Our target today is a glutathione peroxidase from Agaricomycetes, and the stretch we work with may be only one domain of it. Enzymes of this family use thiols to break down peroxides. Here is the target: MTRADIKERVDKIIEENKVAVFSKSYCPYCMKAKKLLQNNYSDVQTTVLELDTENDGAQIQDYLQEKSGQRTVPNIFIGQKHIGGSSDLADLENEGKLKALMA

The binder is an antibody Fv, with a heavy chain variable domain (HC) and a light chain variable domain (LC). I number each chain straight through from its first residue, so these are not standard antibody numbers. This is the starting design: VH: EVKLVESGGGLVQPGGSLTLSCATSGFTFDEYLMYWVRQTPEKRLEWVAYIWPKGDEIYYSDAVKGRFTISRDNAKNTLFLQMSRLKSEDTAVYYCARQYSLELDYWGQGTSVTVSS VL: DVVMTQTPLSLPVSLGDQASISCRSSQSVSSSDFFNTLHWYLQKPGQSPKLLIYKISDRFSGVPDRFSGSGSGTDFTLKISRVEAEDLGVYFCSQSTDDFTFTFGGGTKLEIK

The predicted pose of the binder on its target:
């Protein structure tokens, strides 16, 4: 895929889903984030893209770095807003702020 | 071409200490959860310890808790198991293993530890 | 604590036979629990264990299609449709859980009659 194709795909995932999680299937921090979302927000539209299974996963991570300032996974967007990683998601939940972002 | 190579095993007396090493290559070591798994002389497989990619979460089986220390050097792609106060029950072949998703997809060849007087 | 029971302990076969190995878990594997699942490993003589089947039925890379895994709940089966000499060794089932621990079965030795 071209750089323009990668940008279009990533931006569409973020725009069309309440929660977008860019993940790797072997990453325990990604599993922790997905578990939190499944346990507490199973009714919220969520899309997970497993970058380790994508032919262009590294290029997608490069674009995510450019877009958000974060290359690491999990890389989480809610309502098109960059949330951060697993610890950022957990912090919002523990502070009682995550539910409002899902509305 | 994922490779895991254990070393540091040997014969040791009860109460003794050993440190095992696992040299890795062919994958991004600092992104993976890593395990030590042992196989007893009776051929039973038992997980021993595991450590998260950043080294920030570490867990031990009840059999070794307080006696063994798992660690990793992500700059050198190396996993360690420091064993102390060794018992005859610790006699086993020790494997280093990589977790992919929920499965241990690659294992090393193992290093033998014998605890005997 | 999860207990895994494999049967039989030893399975003598002739080359070309079908083989079936059973694994029973004390803790149910739910289809809705993404993190709680069952795997199979093969340890050939003189070698370390190697992943064979993961997530009940998925073959690991390079594993021939004569190997199939099935089961649900507490009961799981590994089948080999036509045993070849390279299939001989000890088979272990293993249950993974959402706390990243593993419990292994006691093993089933597949050997020539």
């Amino acid at each position: 895929m071209t750089r323009a194709d990668i940008k279009e795909r990533v931006d569409k995932i973020i725009e069309e889903n309440k929660v977008a999680v860019f993940s790797k299937s072997y990453c325990p921090y990604c599993m922790k984030a997905k578990k939190l979302l499944q346990n507490n927000y199973s009714d919220v539209q969520t899309t997970v893209l497993e970058l380790d299974t994508e032919n262009d996963g590294a290029q997608i991570q490069d674009y995510l770095q450019e877009k958000s300032g974060q290359r690491t996974v999990p890389n989480i967007f809610i309502g098109q807003k960059h949330i951060g990683g697993s610890s950022d998601l957990a912090d919002l939940e523990n502070e009682g702020k995550l539910k409002a972002l899902m509305a | 071409e994922v490779k895991l190579v254990e070393s540091g095993g040997g014969l040791v007396q009860p109460g003794g200490s050993l440190t095992l090493s696992c040299a890795t290559s062919g994958f991004t070591f600092d992104e993976y959860l890593m395990y030590w798994v042992r196989q007893t002389p009776e051929k039973r497989l038992e997980w021993v310890a595991y450590i998260w990619p950043k080294g920030d979460e570490i867990y031990y089986s009840d059999a070794v808790k307080g006696r063994f220390t798992i660690s990793r050097d992500n700059a050198k792609n190396t996993l360690f198991l420091q064993m102390s106060r060794l018992k005859s029950e610790d006699t086993a072949v020790y494997y280093c293993a990589r977790q992919y998703s929920l499965e241990l997809d690659y294992w090393g060849q193992g290093t033998s530890v014998t605890v005997s007087s | 604590d999860v207990v895994m029971t494999q049967t039989p302990l030893s399975l003598p076969v002739s080359l070309g036979d079908q083989a079936s190995i059973s694994c029973r878990s004390s803790q149910s594997v739910s289809s809705s629990d993404f993190f709680n699942t069952l795997h199979w490993y093969l340890q050939k003589p003189g070698q370390s264990p190697k992943l064979l089947i993961y997530k009940i039925s998925d073959r690991f890379s390079g594993v021939p299609d004569r190997f199939s895994g099935s089961g649900s709940g507490t009961d799981f089966t590994l089948k080999i449709s036509r045993v070849e000499a390279e299939d001989l060794g000890v088979y272990f089932c293993s249950q993974s859980t959402d706390d990243f621990t593993f419990t292994f079965g006691g093993g089933t030795k597949l050997e020539i009659k």

Everything I show, poses and rankings alike, comes out of a predictive model, and nobody has yet tested any of it at the bench.

In the starting pose, the antibody covers a patch of the target running from K24 through P28 and Y29 to K35, with D52 at the side. HC does most of the work. In its first loop, E31 forms a salt bridge with K24 and hydrogen-bonds to Y26, Y32 lies against Y26, and L33 against P28. In its second loop, W52 and P53 cover P28 and Y29, the backbone of K54 and the side chain of D56 hydrogen-bond to Y29, and E57 pairs with K32. In its third loop, Y100 rests on Y26 and reaches D52. LC adds F35 against M31 and K35, F100 against P28 and M31, and D98 in a salt bridge with K35. So the patch offers lysines, which call for acids, and greasy or aromatic surface, which calls for flat or nonpolar side chains.

The first mutant carries a single swap, HC E31D. The glutamate holds K24 by charge and Y26 by a hydrogen bond. What does losing one carbon do? The mutant ranks lower than the running best, which stays the starting design. D31 still touches Y26, but the salt bridge and the hydrogen bond are gone, probably because the shorter side chain can't reach as far.

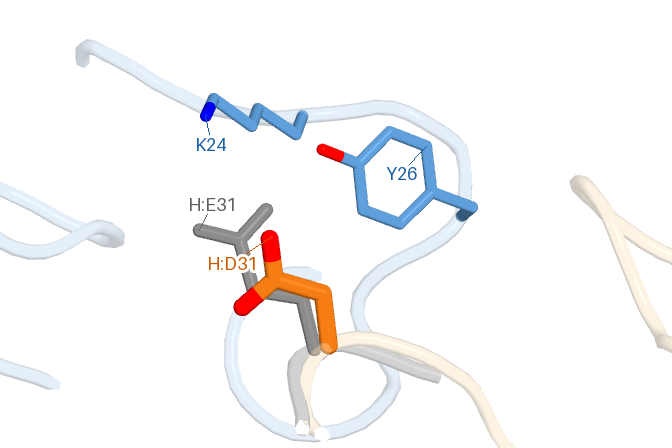
HC E31D beside target K24 and Y26, with the old side chain in gray, the new one in orange and the target in blue. Dashes in these pictures mark polar contacts in a single prediction; some don't hold up in repeat predictions, and the text doesn't count them.

Next come three swaps together, all in HC: Y32W, P53L and S101H. Y32 sits on Y26, P53 on P28 and Y29, and S101 only grazes S25, Y26 and M31. This mutant ranks far lower, and we keep the starting design. The model doesn't settle on a pose, so there are no new contacts to read. All three side chains get bulkier, which may crowd a close fit, but we can't say which one matters.

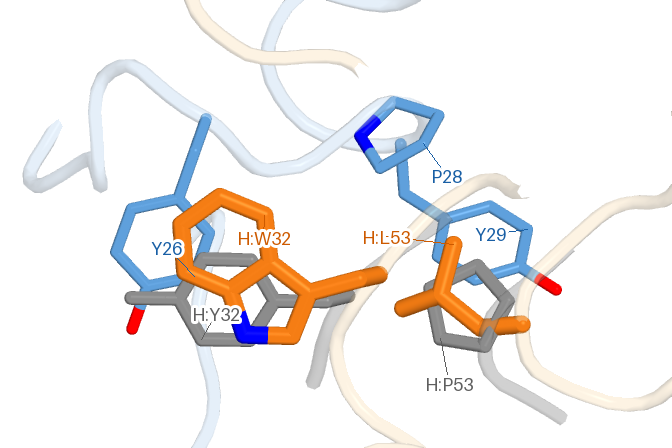
HC Y32W and P53L, with target Y26, P28 and Y29.

Another HC triple: P53T, E57M and L102Y. P53 covers P28 and Y29, E57 pairs with K32, and L102 lightly brushes M31. Again the mutant ranks far lower, the pose is unreliable, and the running best is unchanged. E57M does remove a negative charge facing a lysine, a likely cost, though the three swaps can't be separated.

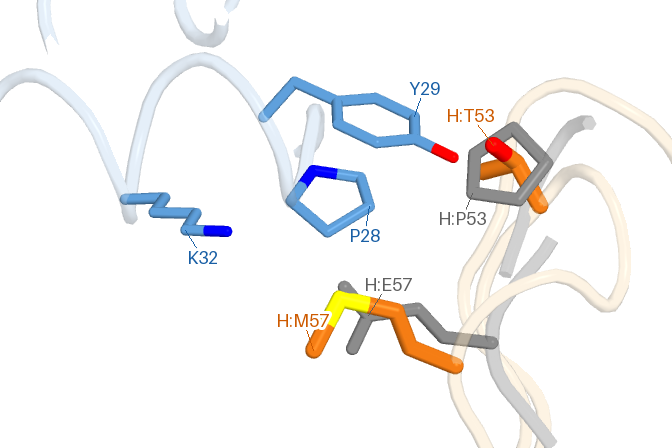
HC P53T and E57M, with target P28, Y29 and K32.

Over to the light chain, with LC F35V alone. The phenylalanine lies against M31 and K35, and valine is much smaller. The mutant ranks about level with the running best, so it isn't carried forward. V35 only grazes K35, and F100 lets go of P28, yet the neighboring F34 now covers K35. That substitution may be why so little changes.

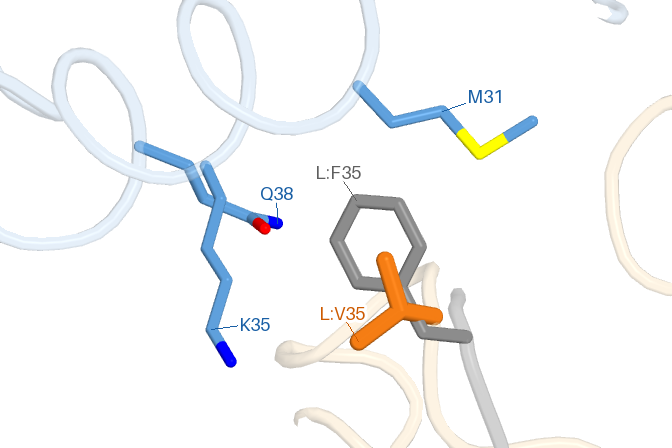
LC F35V, with target M31, K35 and Q38.

Now three HC swaps: E31I, Y100F and L102I. E31 binds K24 and Y26, Y100 rests on Y26 and hydrogen-bonds to D52, and L102 sits near M31. The mutant ranks far lower, with no pose we can trust, and the starting design stands. Isoleucine has no charge for K24, and phenylalanine has no hydroxyl for D52. Either loss could hurt, and the trial doesn't tell us how much each does.

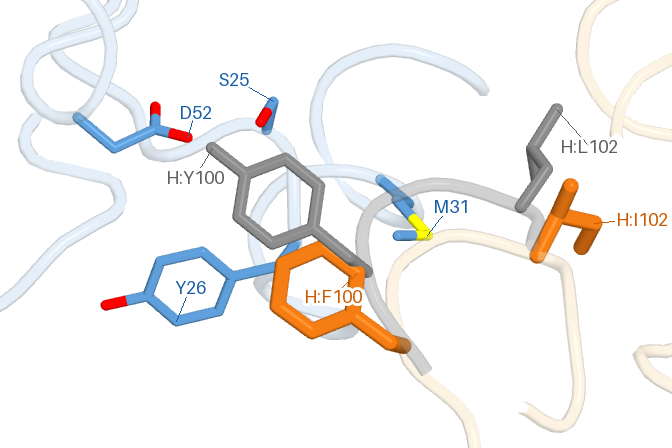
HC Y100F and L102I, with target S25, Y26, M31 and D52.

The next mutant mixes chains: HC E31V, HC Y100N and LC F35W. We know the first two positions as the partners of K24, Y26 and D52, and F35 as the cover on M31 and K35. It ranks lower, and the running best holds. W35 actually gains, spreading over M31, K34 and K35 and hydrogen-bonding to Q38. But V31 keeps only its contact with Y26, and N100 scarcely meets Y26 at all. The larger light-chain contact apparently doesn't make up for the polar contacts lost from HC.

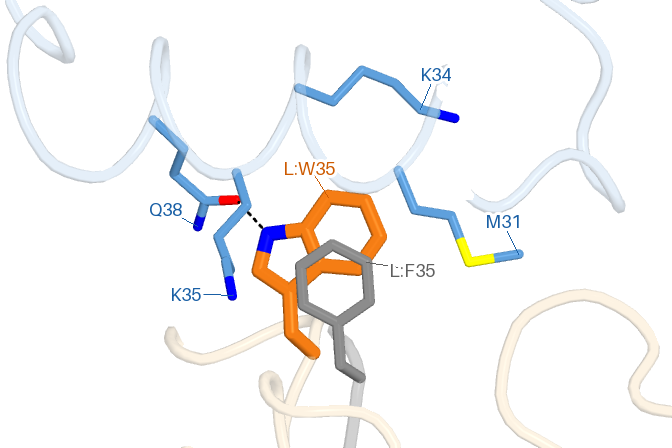
LC F35W, with target M31, K34, K35 and Q38.

Here is a quiet one: LC F102T, in the third light-chain loop, at a residue with no steady contact to the target. This mutant ranks higher and becomes the running best, so T102 is carried forward. T102 doesn't touch the target either. Elsewhere, HC Y100 adds a hydrogen bond to S25, LC F35 reaches K34, and LC D98 lies closer along K35. The effect must be indirect, and the contacts don't show how it travels.

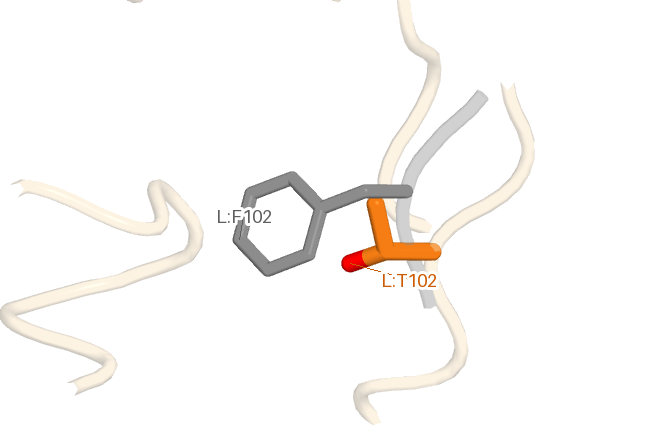
LC F102T, with no target residue near enough to be drawn.

On that new background, three LC swaps: F35Y, D98K and F100I. F35 covers M31, K34 and K35, D98 holds K35 by charge, and F100 covers P28 and M31. The mutant ranks lower and is dropped. Y35 does find a hydrogen bond, from its side chain to the backbone of M31, but I100 only skims P28 and M31, and K98 loses the target. A lysine facing K35 should repel it, so D98K is a fair suspect, though not an isolated one.

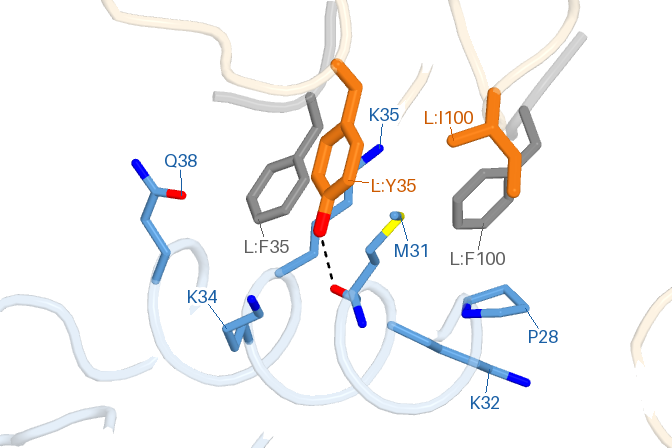
LC F35Y and F100I, with target P28, M31, K32, K34, K35 and Q38.

HC Q99N comes alone, at a third-loop residue with no steady contact. It ranks about the same, so the running best stays put. N99 just grazes Y26, and LC F35 picks up Q38. A small change between two similar polar residues, away from the main contacts, would be expected to matter little.

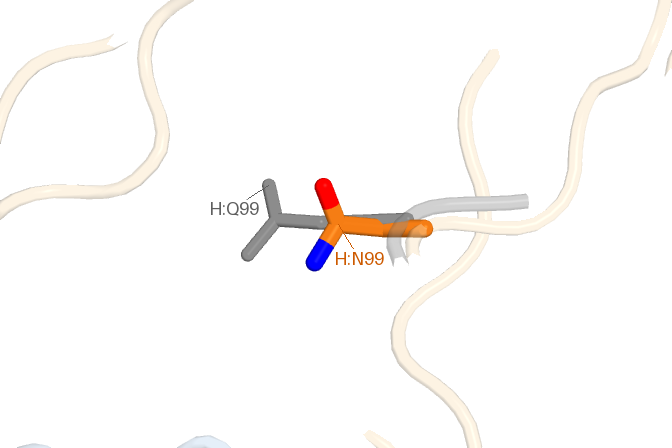
HC Q99N, with no target residue near enough to be drawn.

Then HC E31D returns, together with HC Y32N and LC F34Y. Y32 is the ring on Y26, and F34 sits loosely near K34 and Q38. This mutant ranks far lower, and we don't keep it. Y34 gains a hydrogen bond to K34, but D31 again lacks the salt bridge, N32 hardly touches Y26, and Y100 loses S25. Asparagine has no aromatic ring to offer Y26, which may add to the cost of E31D.

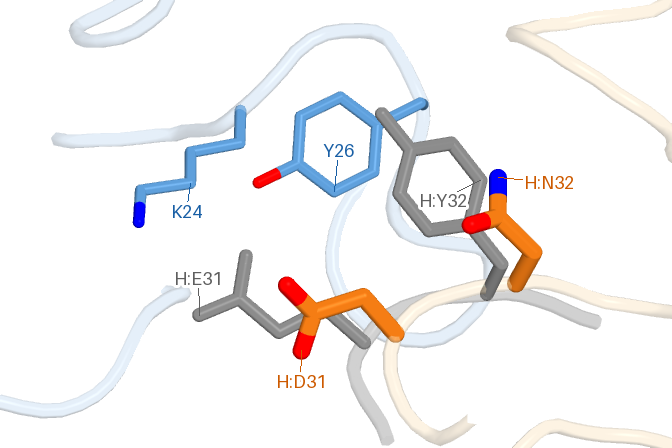
HC E31D and Y32N, with target K24 and Y26.

LC S32T is another single swap, at a serine that brushes Q38. It ranks level with the running best and goes no further. The backbone of T32 now hydrogen-bonds to Q38. Serine and threonine are close relatives, and one contact at the rim seems to count for little.

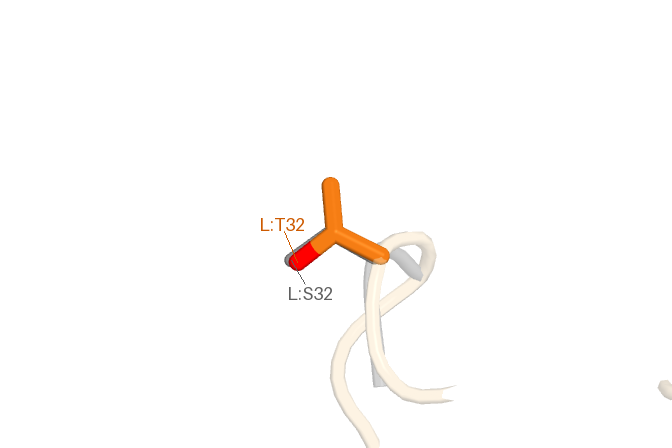
LC S32T, with no target residue near enough to be drawn.

Three HC swaps follow: Y32V, D56M and Y100L. Y32 and Y100 both rest on Y26, Y100 also hydrogen-bonds to S25 and D52, and D56 hydrogen-bonds to Y29. The mutant ranks far lower, and the running best survives. V32 and L100 still touch Y26, but M56 touches nothing steadily, and every one of those side-chain hydrogen bonds is gone. Nonpolar replacements can't supply them, which probably explains much of the drop.

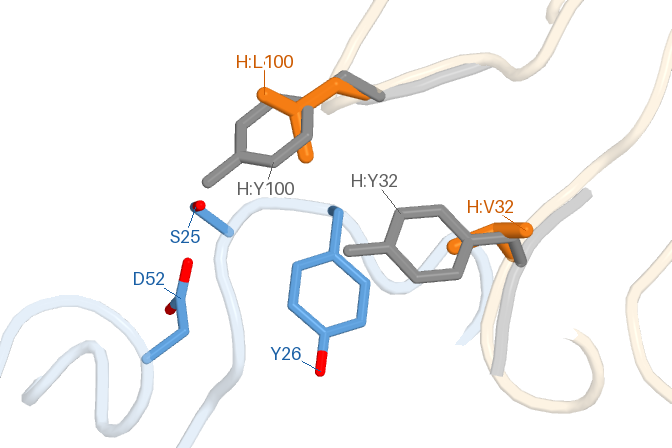
HC Y32V and Y100L, with target S25, Y26 and D52.

Now HC P53M and Y100V with LC F35Q. These positions cover P28 and Y29, Y26 with S25 and D52, and M31 with K34 and K35. It ranks far lower, the pose is unreliable, and nothing is carried forward. Valine lacks the tyrosine's hydroxyl and glutamine lacks an aromatic ring, but the blame can't be divided.

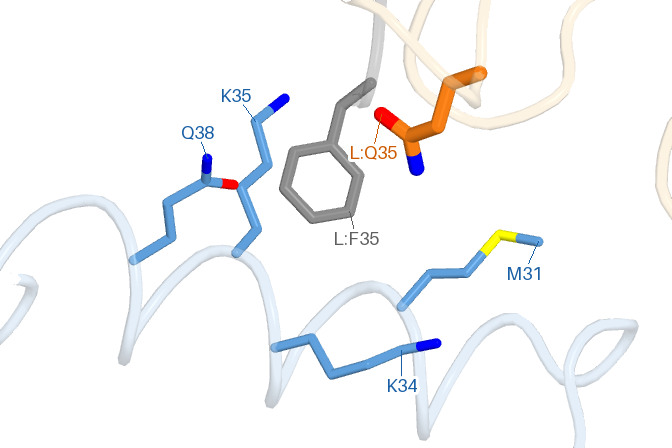
LC F35Q, with target M31, K34, K35 and Q38.

So let's isolate proline: HC P53L, by itself. Does leucine, also nonpolar, do the same job on P28 and Y29? The mutant ranks far lower, and P53 stays. L53 touches the same two residues, yet the backbone of K54 next door loses its hydrogen bond to Y29. Proline is rigid and leucine is not, so the loop may no longer hold its shape.

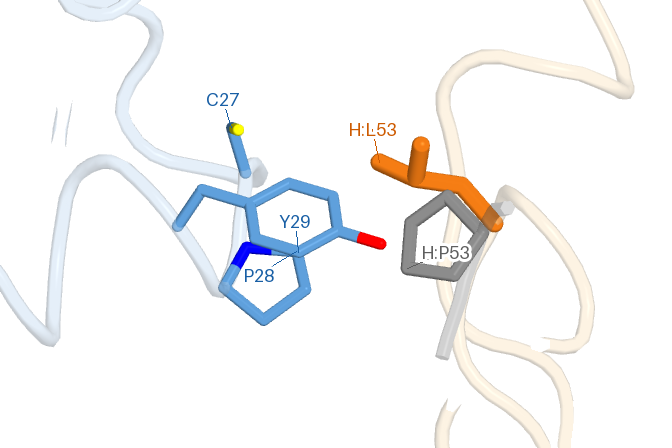
HC P53L, with target C27, P28 and Y29.

HC Y100I gets the same solo treatment, at the tyrosine that rests on Y26 and hydrogen-bonds to S25 and D52. It ranks lower, and the tyrosine is kept. I100 still lies against Y26, but both hydrogen bonds vanish, as they must without a hydroxyl.

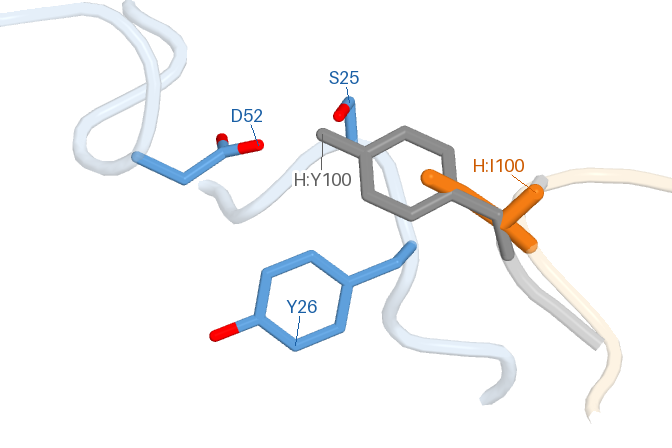
HC Y100I, with target S25, Y26 and D52.

The next mutant combines HC S101G with LC F34E and LC T37S. S101 grazes S25, Y26 and M31, F34 sits loosely by K34 and Q38, and T37 has no steady contact. It ranks higher, and all three swaps join F102T in the new running best. The backbone of G101 now hydrogen-bonds to the backbone of Y26, E34 lies near M31 and K34, and F35 extends to Q38. Glycine's small size may allow that close approach, but the three swaps are not separated, so none gets the credit.

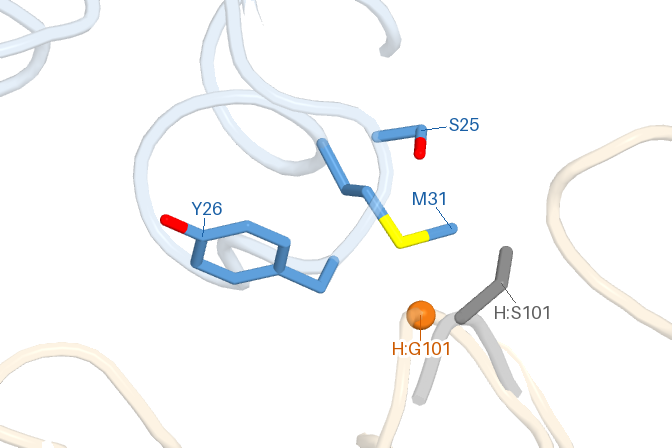
HC S101G, with target S25, Y26 and M31.

One more at the proline: HC P53Y, alone, over P28 and Y29. An aromatic ring might seem to suit this surface. The mutant ranks far lower and is set aside. Y53 does touch more, adding C27, but K54 loses its backbone hydrogen bond to Y29, D56 loses its packing there, and Y100 loses S25. More contact at one residue seems a poor trade for a disturbed loop.

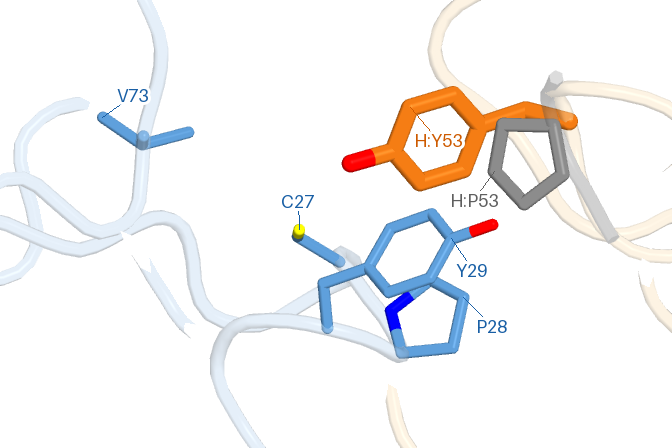
HC P53Y, with target C27, P28, Y29 and V73.

That leaves the mutant with HC S101G and LC F34E, T37S and F102T as the overall best, and it ranks far higher than the start: VH: EVKLVESGGGLVQPGGSLTLSCATSGFTFDEYLMYWVRQTPEKRLEWVAYIWPKGDEIYYSDAVKGRFTISRDNAKNTLFLQMSRLKSEDTAVYYCARQYGLELDYWGQGTSVTVSS VL: DVVMTQTPLSLPVSLGDQASISCRSSQSVSSSDEFNSLHWYLQKPGQSPKLLIYKISDRFSGVPDRFSGSGSGTDFTLKISRVEAEDLGVYFCSQSTDDFTTTFGGGTKLEIK

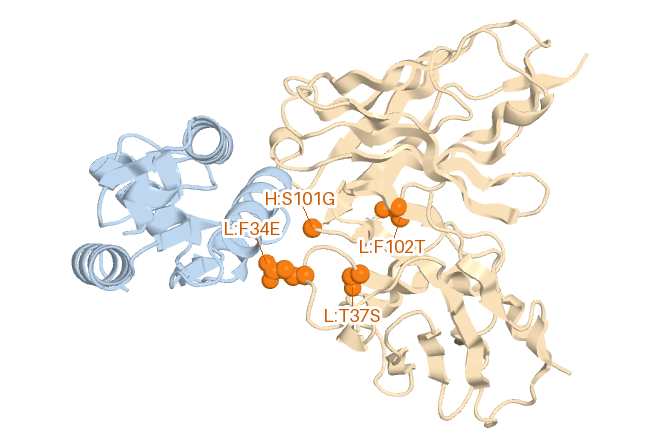
The whole final complex, target in pale blue and binder in pale orange, with the side chains that differ from the start as orange spheres.

So what does this target want from a binder, as far as the predictions go? At HC 31, they favor a glutamate, long enough and charged to hold K24. Aspartate alone ranks lower, and valine and isoleucine appear only in mutants that fall. At HC 100, they favor tyrosine, with a ring for Y26 and a hydroxyl for S25 and D52. Isoleucine alone ranks lower, and no other replacement appears in a mutant that rises.

HC P53 is the clearest case: leucine and tyrosine each rank far lower alone, even while touching P28 and Y29. Keep the proline, and protect the K54 backbone bond beside it. HC Y32, D56 and E57 look worth keeping for Y26, Y29 and K32, and so does LC D98 for K35, but they were only changed in company, so hold those lessons loosely.

LC F35 is more forgiving. Valine ranks about level, and the larger or more polar replacements were never tried alone. Finally, look beyond the direct contacts: LC F102T helps without touching the target. What to avoid, then, is giving up charge opposite the lysines, trading away the tyrosine hydroxyl, or adding bulk at P53 for the sake of more contact.